# Side-chain swaps in a nanobody against a bacterial transcription regulator

The target is a transcription regulator from Lactobacillaceae.

Target sequence, possibly a single domain: MQIDHVSGQPYYAQLVEGVKQDVEHGILQVDDQLPSVREMARQHLLNPNTVSKAYKQLEAQQVIRTVPGKGTYVNAFNPTSVRTELQKRLQQIVSQAQQAGISFNEMRGWLDQMEGTTL

Starting nanobody, numbered sequentially along the chain: EVQLVESGGGVVQPGGSLRLSCAASGFTISNYDMYWYRQAAGIERELIASIEVDGSTAYVDSVKGRFTISRDNSENTMYLQMNSLRAEDTGLYYCAALEVPSDPYAIDVTEYWGQGTLVTVSS

In silico complex, binder last:
């Protein structure tokens, strides 16, 4: 992960996005330990308050968790949680569509149009 | 009352030297990592040097070999010796103090800032 010191983007936002991307791409895995705020700030030549702000945002988004006295750890990448939530919402839409007499073939057609393919 | 007060700024010719001081009051710096920041006109404040509680130092590349950060816990003061000054070193210089928490994995920080001291390098 790199921090662009010359972009206009706030450093804490870059750090948040960089951690999320590393988790999404499998570079950081569940229960991997992040550096402490102090260590992360040293590694990237950042103000520790900037790193603190980023870690608090990542915690609020449940990307990481902090265990007092032990460390800061990656939570399960929320593609499972996001995936599960999206699947749940899709199930509700499908149920409502079936109650309205809409077939699975028609719903598959909706997805095909959204993709923009004729395959 | 907690304060950090910078001093030692001024106008200097290129190649010259200045020594900045950051005097702390209302707390002792012995438990604090100390930092110097620089802000040029129209640019965000940038970290240029740090000194940790154990005396470990770090510098950005643009000042390495020219600037020396130091601390004197008995005087409750941090210093920045700036040598071989260049026009691009012109800016407002701030000191900051960050408390080292007893839990090294705590993510909250306690941070104090000085008001800044102006350094102008001009021929």
């Amino acid at each position: 992960m790199q921090i662009d010191h010359v972009s206009g983007q706030p450093y804490y936002a870059q750090l948040v996005e960089g951690v999320k991307q590393d988790v999404e791409h499998g570079i950081l895995q569940v229960d991997d330990q992040l550096p402490s705020v102090r260590e992360m700030a040293r590694q990237h030549l950042l103000n520790p308050n900037t790193v603190s702000k980023a870690y608090k945002q990542l915690e609020a988004q449940q990307v990481i968790r902090t265990v007092p006295g032990k460390g800061t750890y990656v939570n399960a990448f929320n593609p499972t949680s996001v995936r599960t939530e999206l699947q749940k919402r899709l199930q509700q839409i499908v149920s409502q569509a079936q109650q309205a007499g809409i077939s699975f073939n028609e719903m598959r057609g909706w997805l095909d149009q959204m993709e923009g393919t004729t395959l | 009352e907690v304060q950090l007060v910078e001093s030692g700024g001024g106008v200097v010719q290129p190649g010259g030297s200045l020594r900045l001081s950051c005097a702390a009051s209302g707390f002792t710096i012995s438990n604090y990592d100390m930092y110097w920041y620089r802000q040029a006109a129209g640019i965000e404040r940038e970290l240029i040097a740090s000194i940790e509680v154990d005396g470990s130092t770090a510098y950005v590349d643009s000042v390495k070999g020219r600037f020396t950060i130091s601390r004197d816990n008995s005087e409750n003061t941090m210093y920045l010796q700036m040598n071989s000054l260049r026009a691009e070193d012109t800016g407002l210089y701030y000191c900051a103090a960050l408390e080292v928490p007893s839990d090294p994995y705590a993510i909250d920080v306690t941070e104090y800032w000085g008001q800044g001291t102006l350094v102008t390098v001009s021929s």

All structures and binding outcomes here are computed, not measured.

## 1. E52D + Y105I

The binder's Glu52 forms salt bridges with target Arg38 and Arg42. Its Tyr105 hydrogen-bonds to target Gln33 and lies against Ser36, Lys70 and Gly71. What does shrinking both do?

The variant is strongly disfavored by the calculation. No reliable binding pose emerges, so contacts cannot show which swap is responsible.

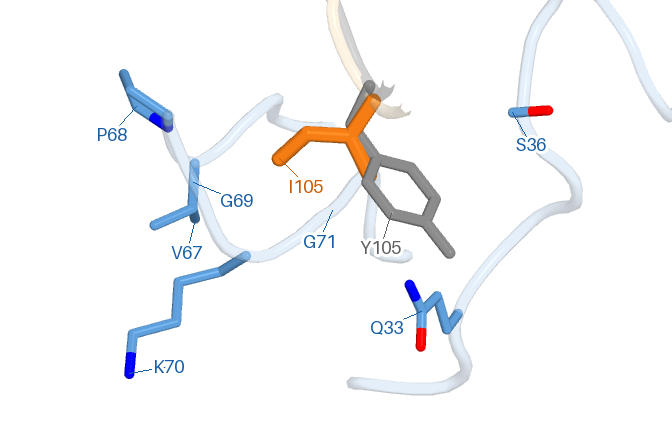
Y105I near target Gln33, Ser36 and Lys70, with the old side chain gray, the new one orange and the target blue. The close-ups each come from a single predicted structure, whose polar contacts are dashed; the text goes by what most predictions agree on, which may be fewer bonds.

## 2. E52S + Y105G

What if the same arginine-binding glutamate becomes serine, and the tyrosine beside target Lys70 becomes glycine?

Predicted binding is reduced. Both new residues only graze the target. Fresh packing by binder Asp33, Asp103 and Pro104 may partly offset the missing salt bridges and ring.

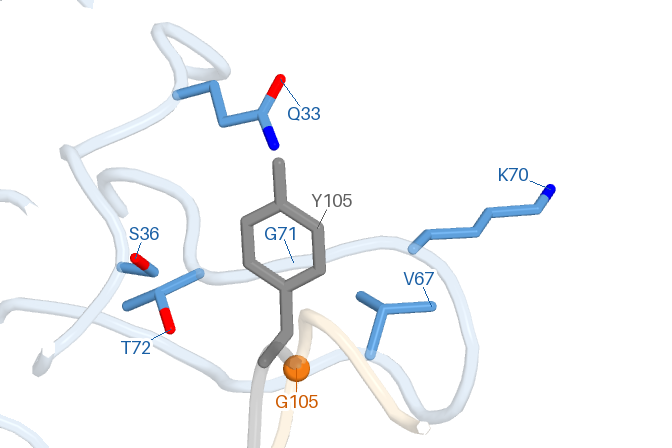
Y105G beside target Lys70, Gly71 and Thr72.

## 3. V100Q + D103L + E111N

In the binder's CDR3 loop, Val100 touches target Arg38, Asp103 hydrogen-bonds to the target's Gly69 backbone, and Glu111 bonds to target Asn49. How does replacing all three fare?

It is predicted to weaken binding greatly, and the nanobody cannot be placed with confidence. Leucine's side chain cannot keep the bond to Gly69, which is one possible cause.

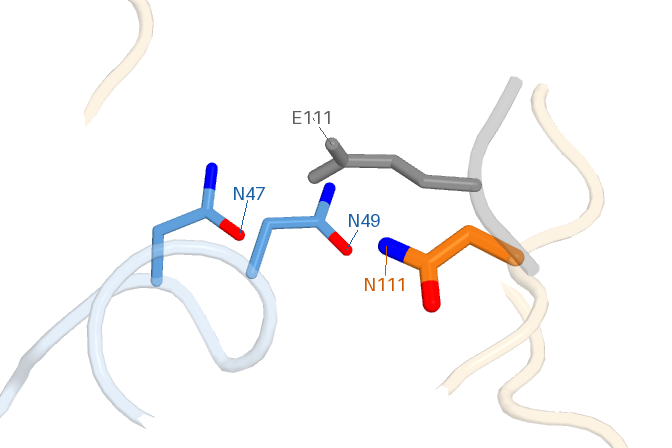
E111N with target Asn47 and Asn49.

## 4. L98D + I107V + E111Q

Binder Leu98 rests on target Pro48, Ile107 sits among target Val37, Tyr55 and Lys56, and Glu111 bonds to target Asn49. What follows from these swaps?

Predicted binding is essentially unchanged, and the starting design remains the parent. Asp98 and Val107 preserve the old packing, and Gln111 bonds to both target Asn47 and Asn49. Binder Glu52 loses its bridge to target Arg38, so gains and losses may cancel.

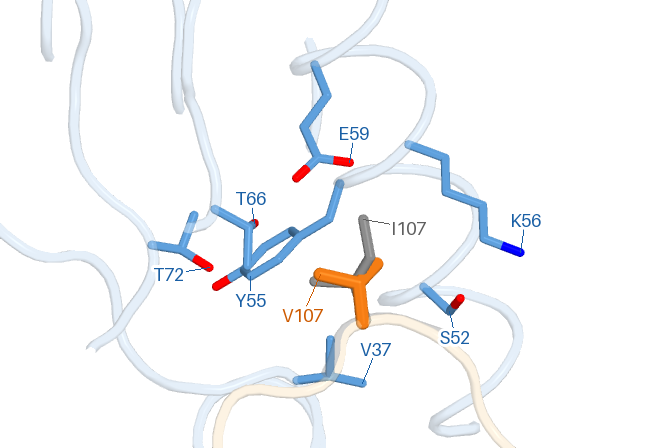
I107V among target Val37, Tyr55, Lys56 and Thr66.

## 5. Y105D + E111L

Binder Tyr105 covers target Lys70 and Gly71, while Glu111 bonds to target Asn49. What happens when the ring becomes an acid and the acid a hydrocarbon?

The pair is expected to reduce affinity sharply. No dependable pose is found, plausibly because ring packing and a hydrogen bond disappear together.

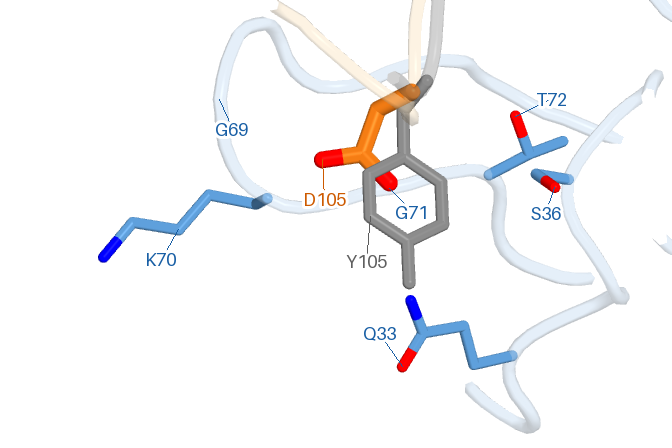
Y105D near target Gln33, Lys70 and Gly71.

## 6. E52F + A106S

Binder Glu52 pairs with target Arg38 and Arg42, and Ala106 just brushes target Val37. What do phenylalanine and serine bring?

This variant is favored by the calculation and becomes the parent. Phe52 lies against target Arg42, which also gains a salt bridge from binder Asp54 and a hydrogen bond from binder Ser56. Aromatic rings suit arginine's flat charged group, and Ser106 still makes little contact, so Phe52 seems the likelier contributor, though it is not tested alone.

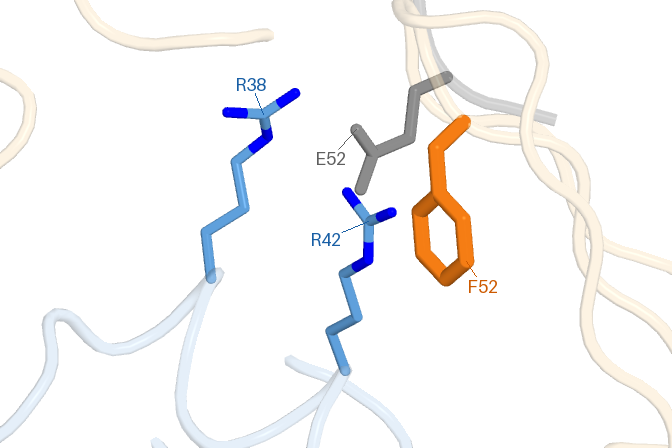
E52F with target Arg38 and Arg42.

## 7. D103Y + D108L + E111T

Three binder acids make polar contacts: Asp103 with target Gly69, Asp108 with target Lys56, and Glu111 with target Asn49. What if all become neutral?

The result is far inferior by the score and has no trustworthy pose. Giving up the Lys56 salt bridge along with hydrogen bonds may leave CDR3 poorly anchored.

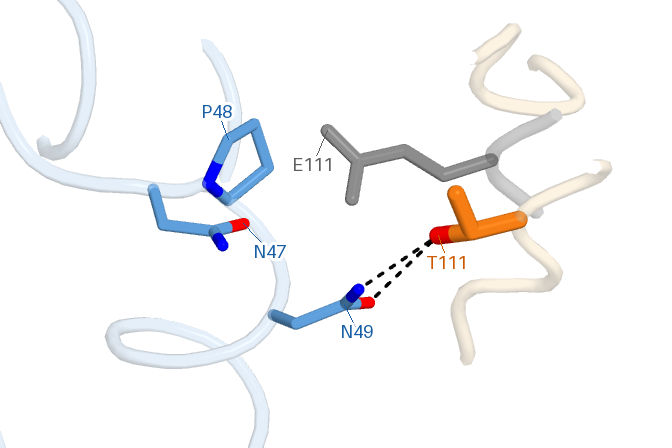
E111T beside target Asn47, Pro48 and Asn49.

## 8. D33V + E111L

Binder Asp33 forms a salt bridge with target Arg38, and Glu111 bonds to target Asn49. How do hydrophobic replacements compare?

Predicted binding is greatly reduced. Val33 has no lasting contact, and Leu111 only skims target Asn47 and Asn49. Neither side chain can hydrogen-bond, which probably explains the loss.

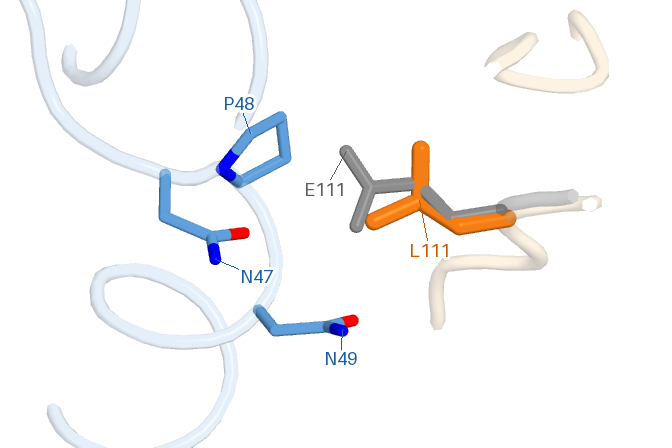
E111L near target Asn47, Pro48 and Asn49.

## 9. Y59I + D103G + Y105P

Binder Tyr59 grazes target Leu45, while Asp103 and Tyr105 hold the target's Gly69 to Gly71 stretch. What is the effect of swapping all three?

The calculation strongly disfavors it. Ile59 and Gly103 make no stable contact, and Pro105 hardly reaches that stretch. New packing by binder Pro104 and Val109 apparently cannot replace the lost hydrogen bond and aromatic surface.

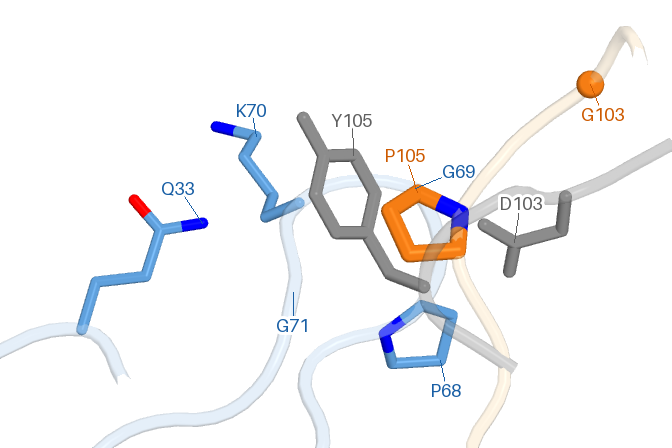
Y105P and D103G along target Pro68 to Gly71.

## 10. S56Y + D103N + Y105F

Binder Ser56 hydrogen-bonds to target Arg42, Asp103 bonds to target Gly69, and Tyr105 lies along target Gly69 to Gly71. What comes of one bulky swap and two conservative ones?

Together they are predicted to weaken binding severely, leaving no convincing pose. Crowding at 56, lost charge at 103 or the missing hydroxyl at 105 could each contribute.

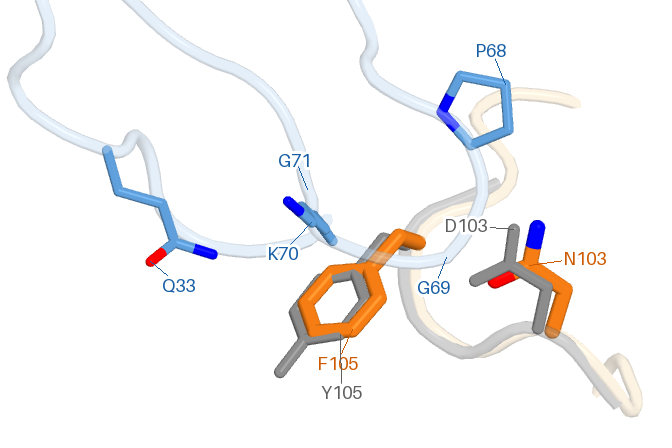
Y105F and D103N near target Gln33, Gly69 and Lys70.

## 11. Y59F + I107R

Binder Tyr59 lightly touches target Leu45, and Ile107 nestles among target Val37, Tyr55, Lys56 and Thr66. How do phenylalanine and arginine perform?

The variant is inferior by the score. Phe59 stays peripheral. Arg107 gains a salt bridge to target Glu59 but leaves Val37, Tyr55 and Thr66, suggesting that nonpolar packing is worth more here than an added charge pair.

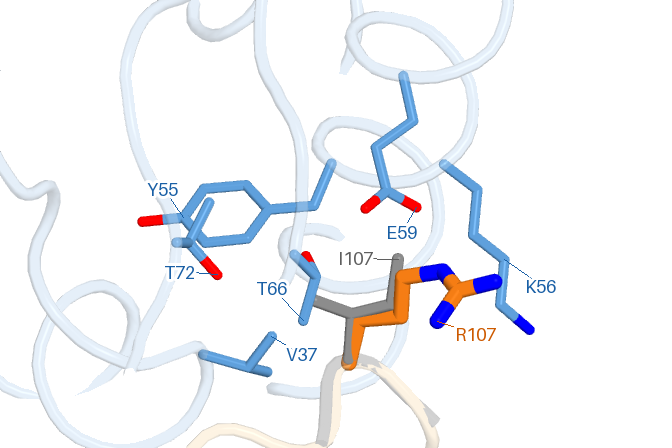
I107R with target Val37, Tyr55, Lys56 and Glu59.

## 12. V53A + I107E + V109N

Binder Val53 brushes target Arg38, Ile107 occupies the patch around target Tyr55, and Val109 contacts target Pro48, Asn49 and Ser52. What if the first shrinks and the others turn polar?

This is expected to reduce affinity greatly, and the pose becomes uncertain. Losing two neighboring hydrophobic side chains is a plausible cause.

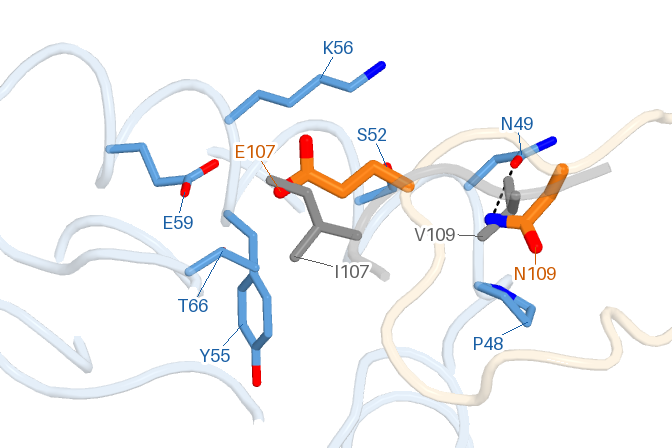
I107E and V109N near target Pro48, Ser52 and Tyr55.

## 13. L98M + I107L

Binder Leu98 touches target Arg38 and Pro48, while Ile107 meets target Val37, Tyr55, Lys56 and Thr66. What does reshaping these hydrophobic residues do?

Predicted binding is improved, and both swaps pass into the parent. Met98 rests on target Pro48. Leu107 keeps all the old partners except Val37, including a backbone hydrogen bond to target Ser52. A better fit is possible, but the contacts do not explain the gain.

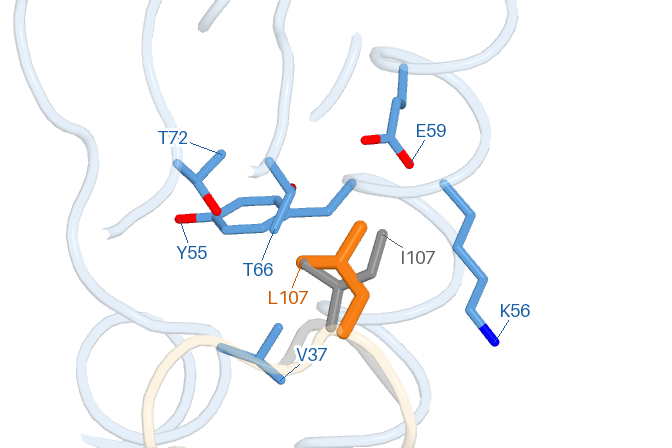
I107L among target Tyr55, Lys56 and Thr66.

## 14. D33V + M98L

Binder Asp33 pairs with target Arg38, and Met98 sits on target Pro48. What happens with valine at 33 and leucine back at 98?

The variant is heavily disfavored by the calculation and lacks a reliable pose. Earlier parents accommodate Leu98, so the lost salt bridge is the stronger suspect.

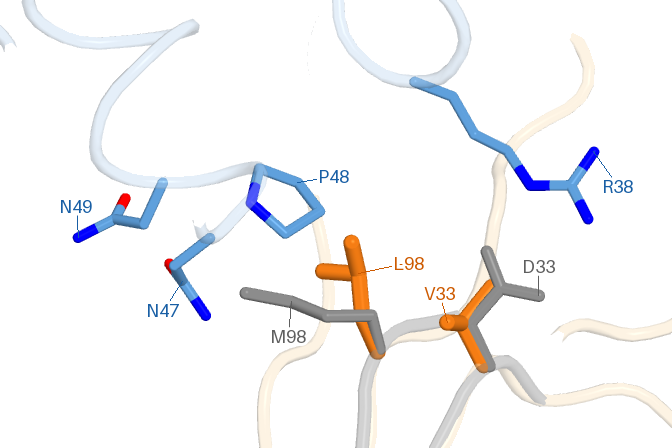
M98L and D33V, laid onto the parent's pose, near target Arg38 and Pro48.

## 15. Y32F + Y35S + E111Q

Binder Tyr32 has no consistent target contact, Tyr35 leans on target Pro48, and Glu111 now only grazes target Asn47 and Asn49. How does this trio of swaps fare?

It is predicted to strengthen binding, and all three are carried forward. Gln111 hydrogen-bonds to both asparagines, while Phe32 and Ser35 make no steady contact and binder Tyr37 loses its bond to target Asn47. An amide can both donate and accept hydrogen bonds, which may help, although Gln111 makes the same bonds in variant 4 without a net gain.

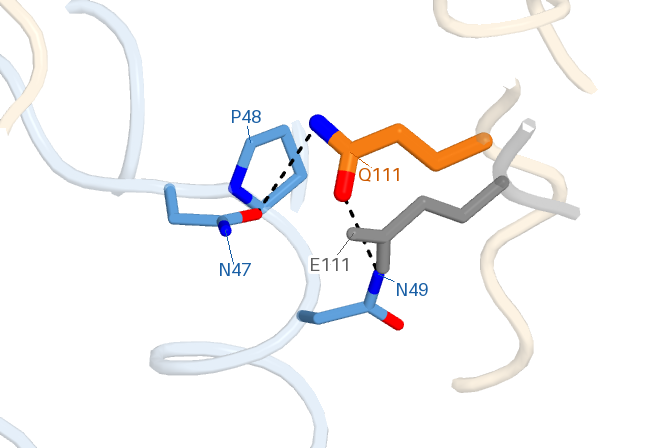
E111Q with target Asn47, Pro48 and Asn49.

## 16. V53L + D103R

Binder Val53 skims target Arg38, and Asp103 bonds to the target's Gly69 backbone. What follows from enlarging one and reversing the other's charge?

The pair is expected to reduce affinity. Leu53 remains marginal, and Arg103 finds no stable partner, pointing to the lost hydrogen bond as the likely cost.

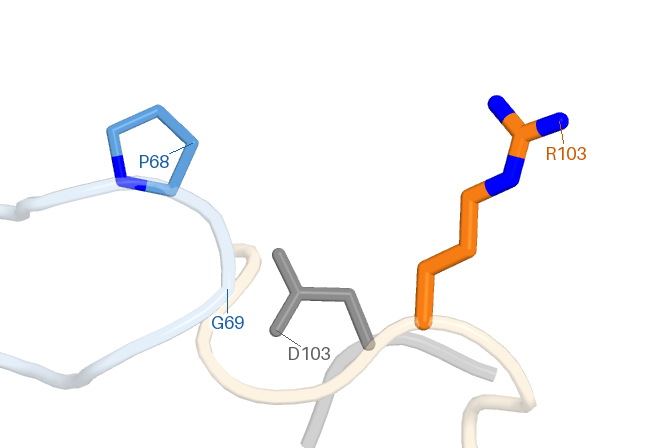
D103R beside target Pro68 and Gly69.

## 17. D33W + D108Y

Binder Asp33 and Asp108 form salt bridges with target Arg38 and Lys56, respectively. What do aromatic rings do in their place?

The variant is far inferior by the score. Trp33 lies against target Arg38, Ala41 and Pro48, and Tyr108 against target Lys56, but this packing seems a poor substitute for two charge pairs.

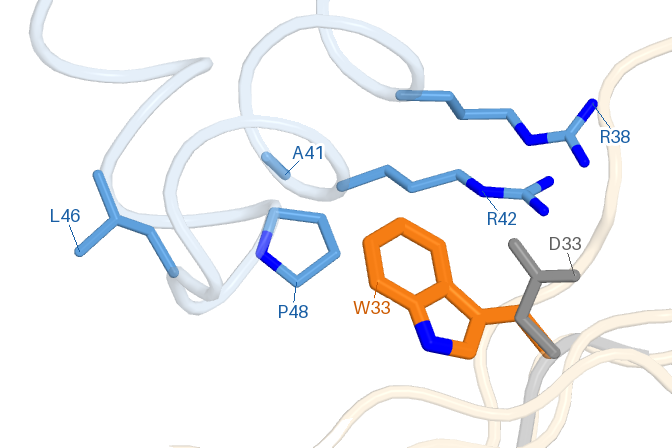
D33W near target Arg38, Ala41 and Pro48.

## 18. D33I + Y105N

Binder Asp33 pairs with target Arg38, while Tyr105 bonds to target Gln33 and covers Ser36, Lys70 and Gly71. How do isoleucine and asparagine compare?

Predicted binding is sharply reduced. Ile33 scarcely reaches Arg38, and Asn105 retains only Lys70 and Gly71. Binder Asp54 also loses its bridge to target Arg42, and Val100 leaves target Arg38, suggesting wider loosening.

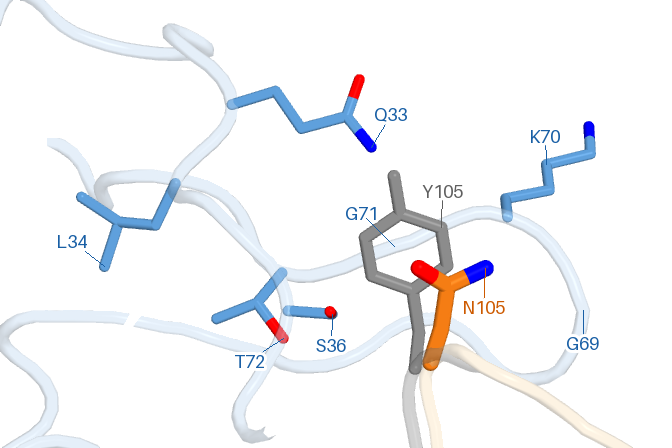
Y105N with target Gln33, Ser36, Lys70 and Gly71.

## What this target wants from a binder

Variant 15 is the best design and is far superior to the start by the score, with a confidently predicted interface. It carries Y32F + Y35S + E52F + L98M + A106S + I107L + E111Q.

Final sequence: EVQLVESGGGVVQPGGSLRLSCAASGFTISNFDMSWYRQAAGIERELIASIFVDGSTAYVDSVKGRFTISRDNSENTMYLQMNSLRAEDTGLYYCAAMEVPSDPYSLDVTQYWGQGTLVTVSS

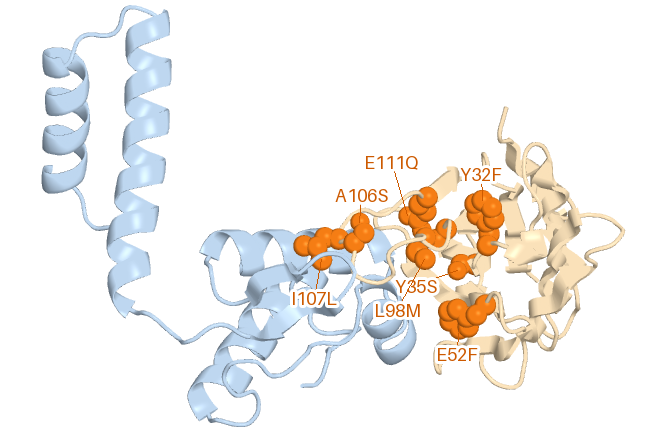
The final complex, with the target pale blue, the binder pale orange and side chains that differ from the start as orange spheres.

The predictions favor binder acids facing the target's positive charges: Asp33 at Arg38, Asp54 at Arg42 and Asp108 at Lys56. Target Arg42 also suits an aromatic neighbor, binder Phe52, and a hydrogen bond from Ser56.

In CDR3, they favor Asp103 and Tyr105 against target Gly69 to Gly71, an aliphatic residue such as Leu107 against target Tyr55, and Gln111 between target Asn47 and Asn49. Binder Met98, Val100 and Val109 supply packing around target Arg38 and Pro48, while binder Leu47 and Val60 cover target Leu45.

They disfavor variants that replace the binder's Asp33, Asp103, Tyr105 or Asp108, put a charge at 107, or place a short or nonpolar residue at 111. Every variant combines swaps, so these preferences for single positions remain inferences.